# Side-chain swaps in a minibinder against a DUF192 protein

This site on the DUF192 domain-containing protein from Actinomycetes posed a mixed chemical problem: an arginine-rich helix lay beside loops bearing aromatic and aliphatic side chains. A binder had to cover the nonpolar surface while accommodating charges that are costly to remove from water.

Target sequence: MARWRDGHGTLTVHRPGGEVCVPVELAVSYRARTRGLLGRDAVQGALLLSPAASVHTFGMRMAIDVAYLDRSLRVLAVRTMAPGRLGLPRLRSRHVLEAGAGVMAGWGLVAGVSVSVG

Starting binder, 69 residues: MSKREREDREFNQIILKSFVKYVRRAHKKAKTKKEKAAVFKALYNFVVNTPEGELRRAMLRDLKKIFAQ

Computed backbone of the complex, before any changes:
Amino acid sequence: MARWRDGHGTLTVHRPGGEVCVPVELAVSYRARTRGLLGRDAVQGALLLSPAASVHTFGMRMAIDVAYLDRSLRVLAVRTMAPGRLGLPRLRSRHVLEAGAGVMAGWGLVAGVSVSVG
Amino acid sequence: MSKREREDREFNQIILKSFVKYVRRAHKKAKTKKEKAAVFKALYNFVVNTPEGELRRAMLRDLKKIFAQ
Repeated sequence: MARWRDGHGTLTVHRPGGEVCVPVELAVSYRARTRGLLGRDAVQGALLLSPAASVHTFGMRMAIDVAYLDRSLRVLAVRTMAPGRLGLPRLRSRHVLEAGAGVMAGWGLVAGVSVSVG
Repeated sequence: MSKREREDREFNQIILKSFVKYVRRAHKKAKTKKEKAAVFKALYNFVVNTPEGELRRAMLRDLKKIFAQ
């Protein structure tokens, strides 16, 4: 696996019936992972937190969608989270995706689906 | 202090305030000793997996304080 660093890329969702590509921001440093979407009123595409087994919405002003990903970038679960919440860690989760609330369904991002980052 | 350091401190205070509010609510909702222990363990694990720094130390301090009440 190539080592990721903070920056930008493309998230590909390998859903049945075809691929969906969206912009993704990579948050690999501890500062970026701690910040998440804090201080943002909107998000374009997705934010990938890596490594991450849990997610929080402390200090956020908006609800978000979150997807937990395993080591192979397969979706373990998708949740919508209100502000000020803790998503408890999942043992198999190695990465977390964040997006605007209600957005991930439109990308076909559901448990069992694989993604890639380019 | 630099602009970046000021912004980091401000974000950390926002995060901490929201975290403490969550901890107090979770502590109040847990009715039994067993429930409180399980909630504490889950929150403790979250805090120690936060990168070392002022925020992690403050979260740990406040978590322990609330659960000692």

All structures and effects on binding were computed, and none was tested by experiment. Each step applied one or more swaps to the best design so far and was compared with it. Swaps were carried forward only where stated.

## The helical face of the binder

In step 1, I15E/F46V was predicted to be strongly unfavorable for binding. Binder I15 had rested against target L38, and binder F46 against target H56, F58 and L86, but the variant could not be placed reliably. Burying a charge or losing a broad ring could each have been responsible.

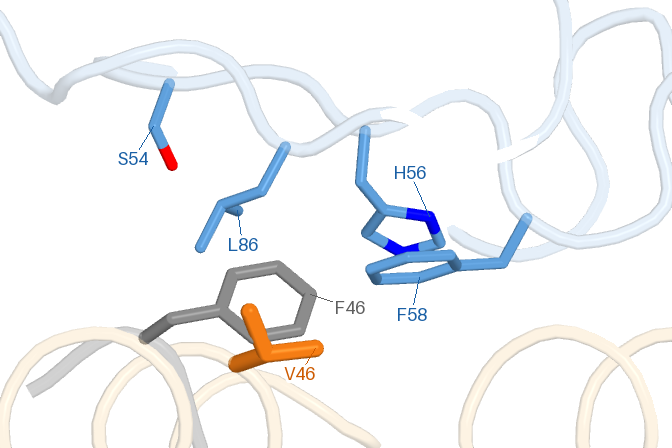
F46V beside target H56, F58 and L86, with the old side chain in gray, the new one in orange and target residues in blue. Each close-up shows one of several predicted models, with close polar atoms joined by dashes; a bond that most other predictions lack is treated as absent in the text.

In step 2, once the binder acquired F19Y/Y22H, the complex was expected to be less stable. Both original rings had met target F58, with binder Y22 also reaching target R85 and L86. No dependable arrangement emerged, perhaps because more polar rings suited this largely nonpolar patch poorly.

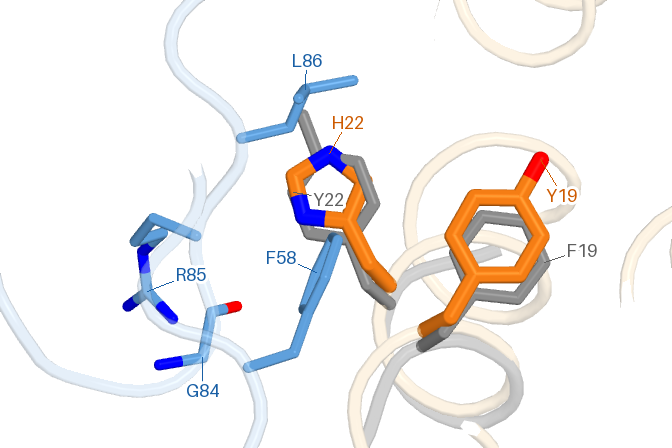
F19Y/Y22H, superimposed on the earlier design, near target F58, R85 and L86.

In step 3, D8E left the binder's modeled hold looser. Binder D8 had formed salt bridges with target R31 and R35, whereas glutamate only grazed target Y30 and R31. Since the charge was unchanged, the pairing apparently depended on side-chain length.

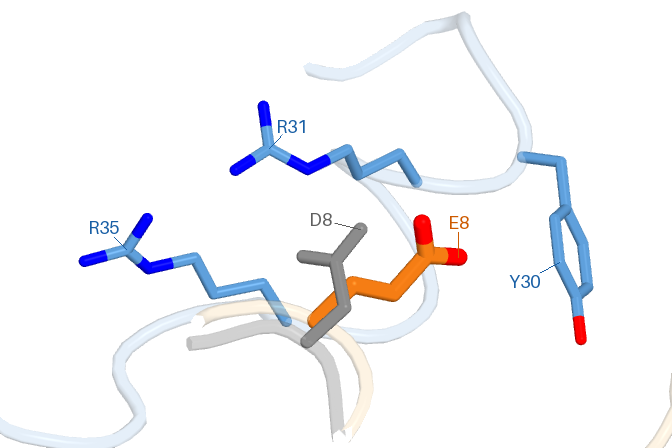
D8E beside target Y30, R31 and R35.

With A42Y/F46L in step 4, predicted binding came out much weaker. Binder A42 had made no consistent target contact, and the variant's placement was uncertain. Leucine may have covered target H56, F58 and L86 less well than phenylalanine, or the tyrosine may have crowded the interface.

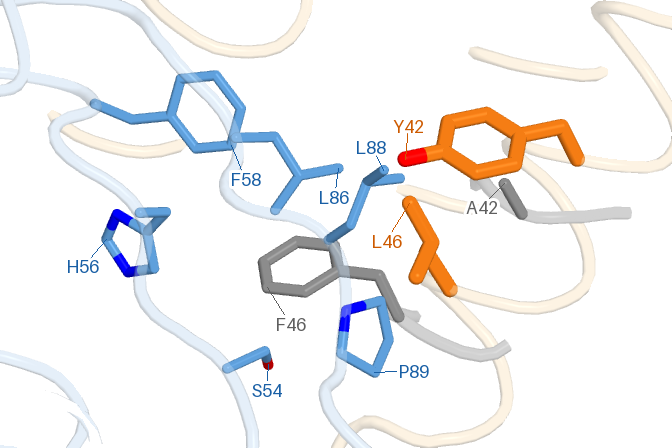
A42Y/F46L near target H56, F58, L86 and L88.

The computed verdict on F11V/I14L/S18D in step 5 was essentially no change. Binder V11 still met target R35 and L38, and binder D18 preserved serine's hydrogen bond to the backbone of target G59. Binder L14 touched that glycine more lightly than isoleucine had, while binder I15 gained contact with target F58.

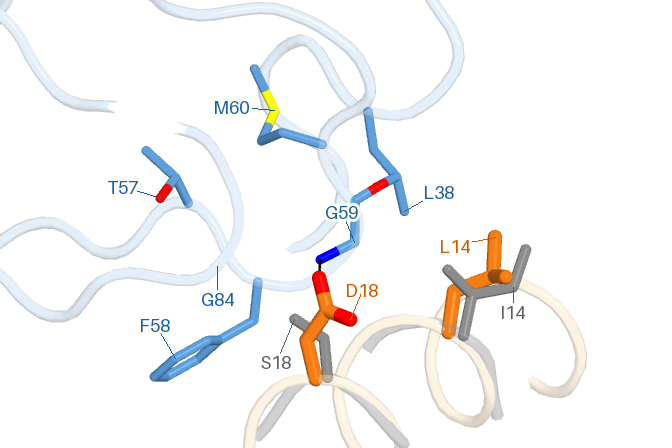
I14L/S18D near target L38, F58 and G59.

In step 6, the predicted effect of I15H/Y22F was highly unfavorable. Histidine put a polar ring where isoleucine had met target L38, and phenylalanine removed the hydroxyl from a ring beside target F58, R85 and L86. Without a trustworthy structure, the contacts could not explain the result.

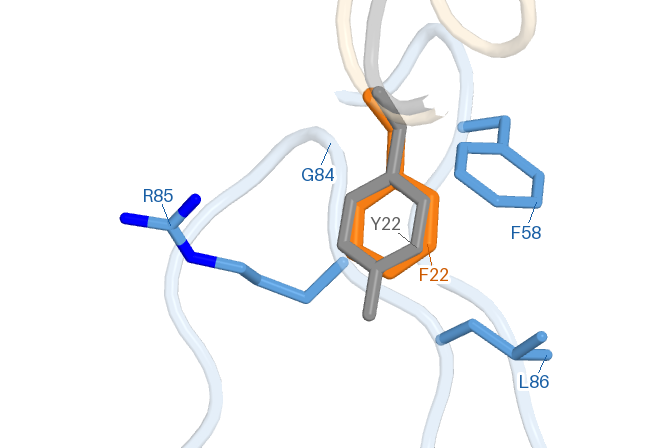
Y22F beside target F58, R85 and L86.

## The target loops around F58

In step 7, a binder carrying Y22A/F46T was expected to form a far less stable complex. Both rings had lain against target F58 and L86, and the variant found no well-defined position. The small replacements probably left much of that surface uncovered.

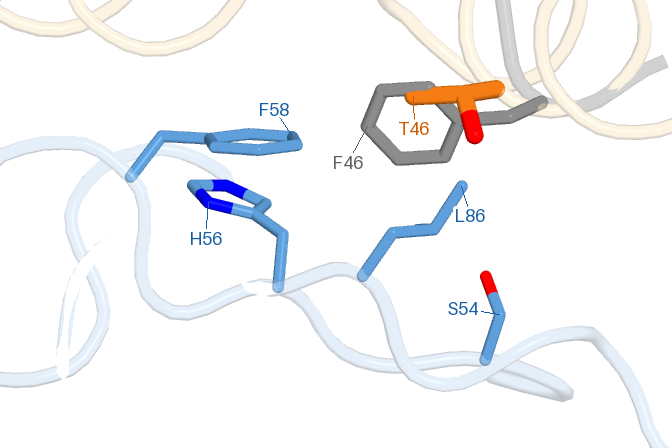
F46T, overlaid on the earlier design, with target H56, F58 and L86.

In step 8, R4K/N12D/S18A loosened the predicted hold greatly. Binder R4 had touched target R31, binder N12 had lacked a steady partner, and binder S18 had hydrogen-bonded to the backbone of target G59. Losing the serine hydroxyl was a plausible cause, but it was not isolated, and the bound geometry was uncertain.

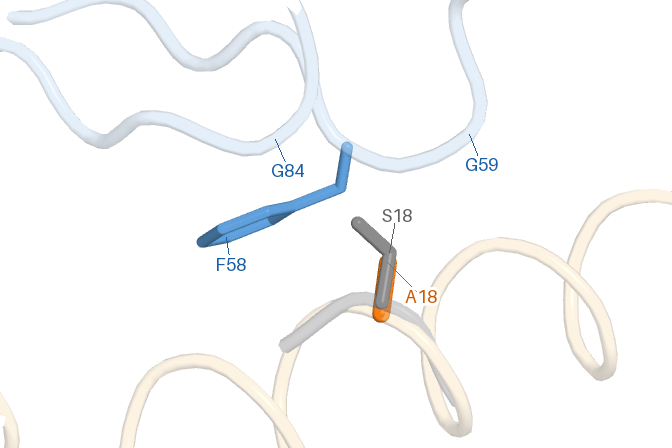
S18A near target F58, G59 and G84.

With I15L/F46N/L55V in step 9, computed binding came out far weaker. Besides reshaping binder side chains near target L38 and T34, the swaps replaced the ring facing target H56, F58 and L86 with a small polar amide. No reliable complex resulted, as in each earlier variant that shrank binder position 46, always alongside other swaps.

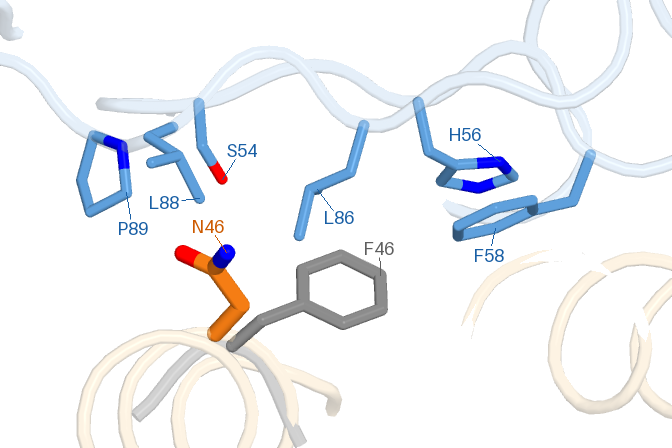
F46N, placed on the earlier design's pose, among target H56, F58, L86 and P89.

The prediction for F46W in step 10 was a gain in binding. Tryptophan retained the contacts with target H56, F58 and L86, extended to P89 and hydrogen-bonded to S54. Binder I15 also reached target H56. The indole offered a wider surface and an NH donor, which seemed to suit a nonpolar patch with a polar edge. This swap was carried forward.

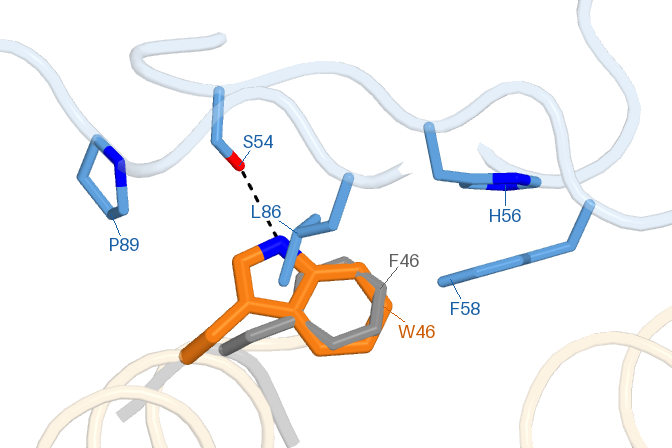
F46W among target S54, H56, F58, L86 and P89.

## The binder loop and the target helix

In step 11, R4Q/Y22F/P51F was modeled as strongly favorable for binding. Binder Q4 stayed against target R31 without arginine's like charge, and binder F22 kept tyrosine's contacts, suggesting that the hydroxyl was dispensable. Binder position 51 switched from target Y30 to T34, while binder E52 settled against target Y30 with a backbone hydrogen bond. Binder I15 lost contact with target H56. All three swaps were kept.

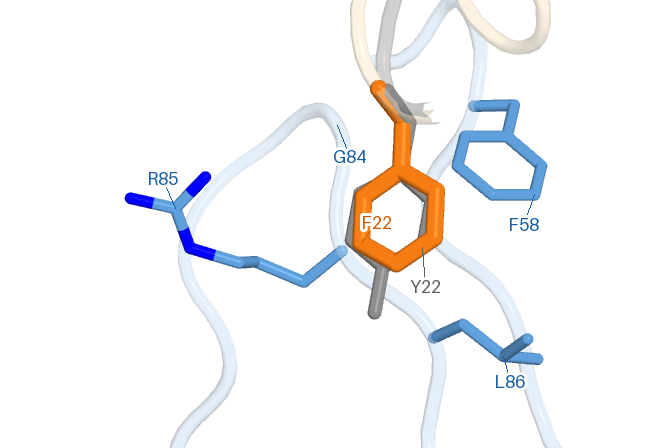
Y22F with target F58, G84, R85 and L86.

In step 12, after the reversion F51P, the complex was expected to be less stable. Proline returned to target Y30, and binder E52 lost its packing and hydrogen bond there, although binder I15 regained target H56. This isolated a contribution from binder F51, possibly through how it positioned the loop.

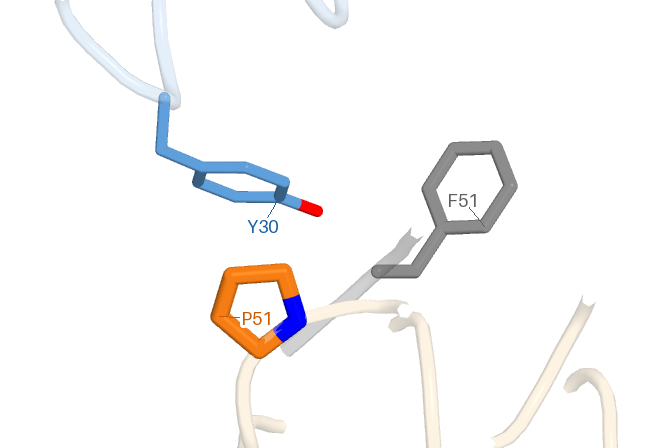
F51P beside target Y30, with the earlier binder superimposed on the new pose.

In step 13, F11V/E52R left the modeled hold tighter. Valine kept phenylalanine's contact with target R35 but gave up L38 and G39. Binder R52 preserved the backbone hydrogen bond to target Y30, despite nearing the like charge of target R33. Binder E7 gained a salt bridge to target R35 and binder I15 recovered target H56, while binder F51 eased away from target T34. The new bridge may have helped, but neither swap could be credited alone. Both were retained.

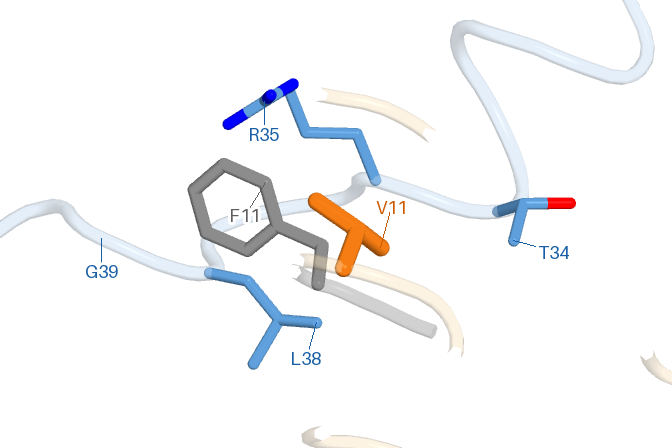
F11V near target R35, L38 and G39.

With F19S/R52K/L55Y in step 14, predicted binding came out much weaker than for the best design so far. Serine lost the ring's contact with target F58, and lysine lacked the backbone hydrogen bond to target Y30. The links from binder E7 to target R35 and from binder W46 to target S54 also disappeared. Fuller packing of binder Y55 against target Y30 evidently did not compensate.

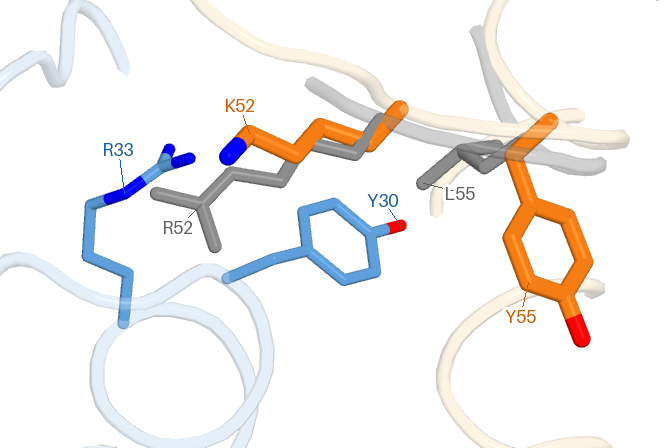
R52K/L55Y near target Y30 and R33, with the earlier binder overlaid on the new pose.

The computed result for E7D/F51Y in step 15 was a large loss. Binder Y51 packed against target T34 and hydrogen-bonded to H56, both of which phenylalanine had only brushed, but binder D7 no longer bridged to target R35. Aspartate may have been too short, or burying the new hydroxyl may have cost more than its bond returned.

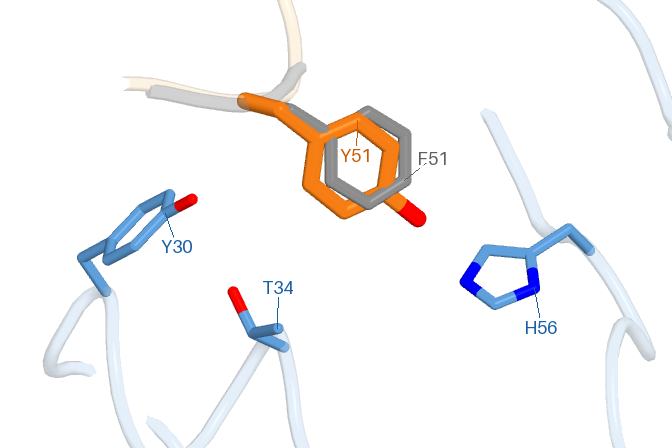
F51Y among target Y30, T34 and H56.

## Along the binder's first helix

In step 16, I14L was predicted to be roughly neutral for binding. Leucine only skimmed target G59, where isoleucine had packed, suggesting that close contact there mattered little.

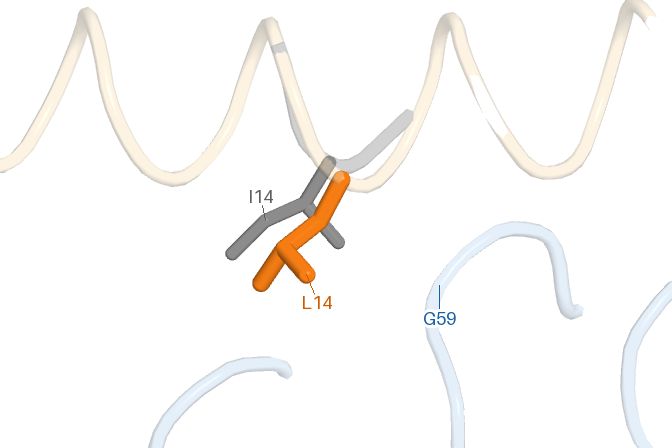
I14L beside target G59.

In step 17, with N12Y/I15L/R25E in the binder, the complex was expected to be less stable. Binder Y12 made fuller contact with target T34, and binder E25 turned a like-charge approach to target R85 into a salt bridge. However, binder L15 traded target H56 for F58, and binder E7 lost its bridge to target R35. These changes may have outweighed the additions.

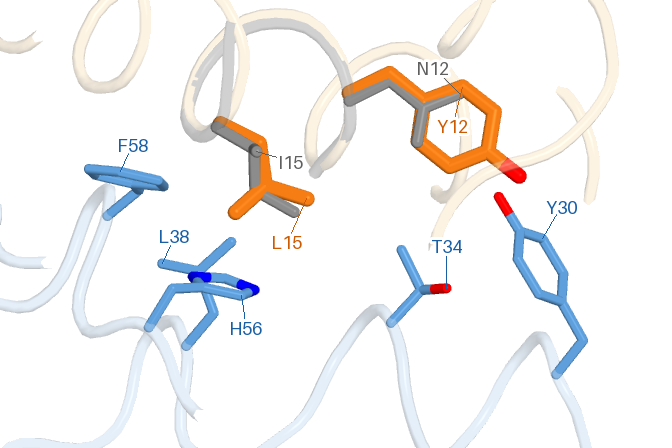
N12Y/I15L near target T34, L38, H56 and F58.

In step 18, Q4F/V11G/F19M left the predicted hold looser. Binder F4 added a backbone hydrogen bond to target R31, and binder M19 still met target F58, but glycine gave up valine's packing against target R35. Binder I15 and W46 also lost target H56 and P89, respectively. Glycine's low helix propensity may have contributed.

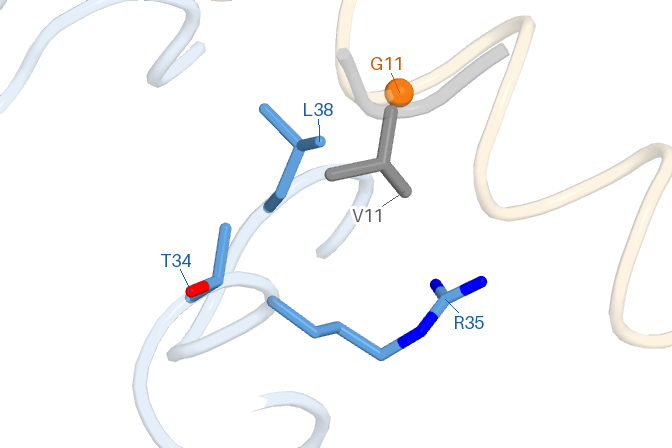
V11G near target T34, R35 and L38.

## The whole interface

The best design overall came from step 13 and carried R4Q/F11V/Y22F/F46W/P51F/E52R. Its interface was modeled with confidence, and its predicted binding was far better than that of the starting binder.

Final sequence: MSKQEREDREVNQIILKSFVKFVRRAHKKAKTKKEKAAVFKALYNWVVNTFRGELRRAMLRDLKKIFAQ

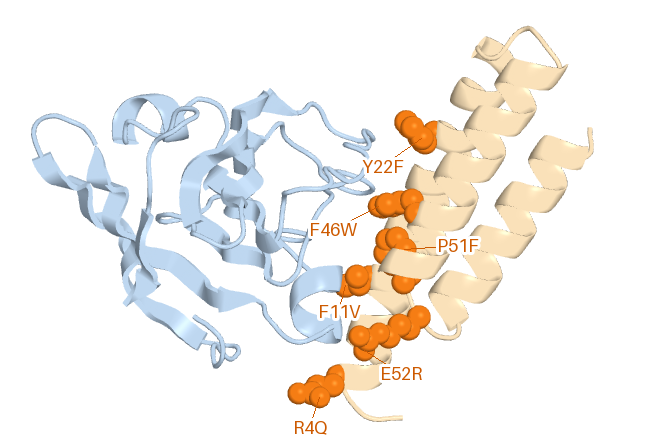
The final complex, with the target in pale blue, the binder in pale orange and side chains differing from the start as orange spheres.

The predictions favored aromatic cover over target F58 and L86, supplied by phenylalanines at binder positions 19 and 22 and by tryptophan at 46, which also bonded to target S54. Beside these, they favored keeping binder I15 against target L38 and H56, and a side chain at binder position 18 able to hydrogen-bond to the backbone of target G59. Binder positions 11 and 14 accepted valine and leucine, respectively.

Along the target helix, the models preferred acids of suitable reach, binder E7 and D8, opposite target R35 and R31, with neutral binder Q4 nearby. They also favored binder F51 and a backbone hydrogen bond from binder position 52 to target Y30. They argued against lengthening binder D8 and, on evidence from combined swaps, against small residues at binder position 46, polar ones at 15 or 19, and new polar contacts gained at the expense of existing ones.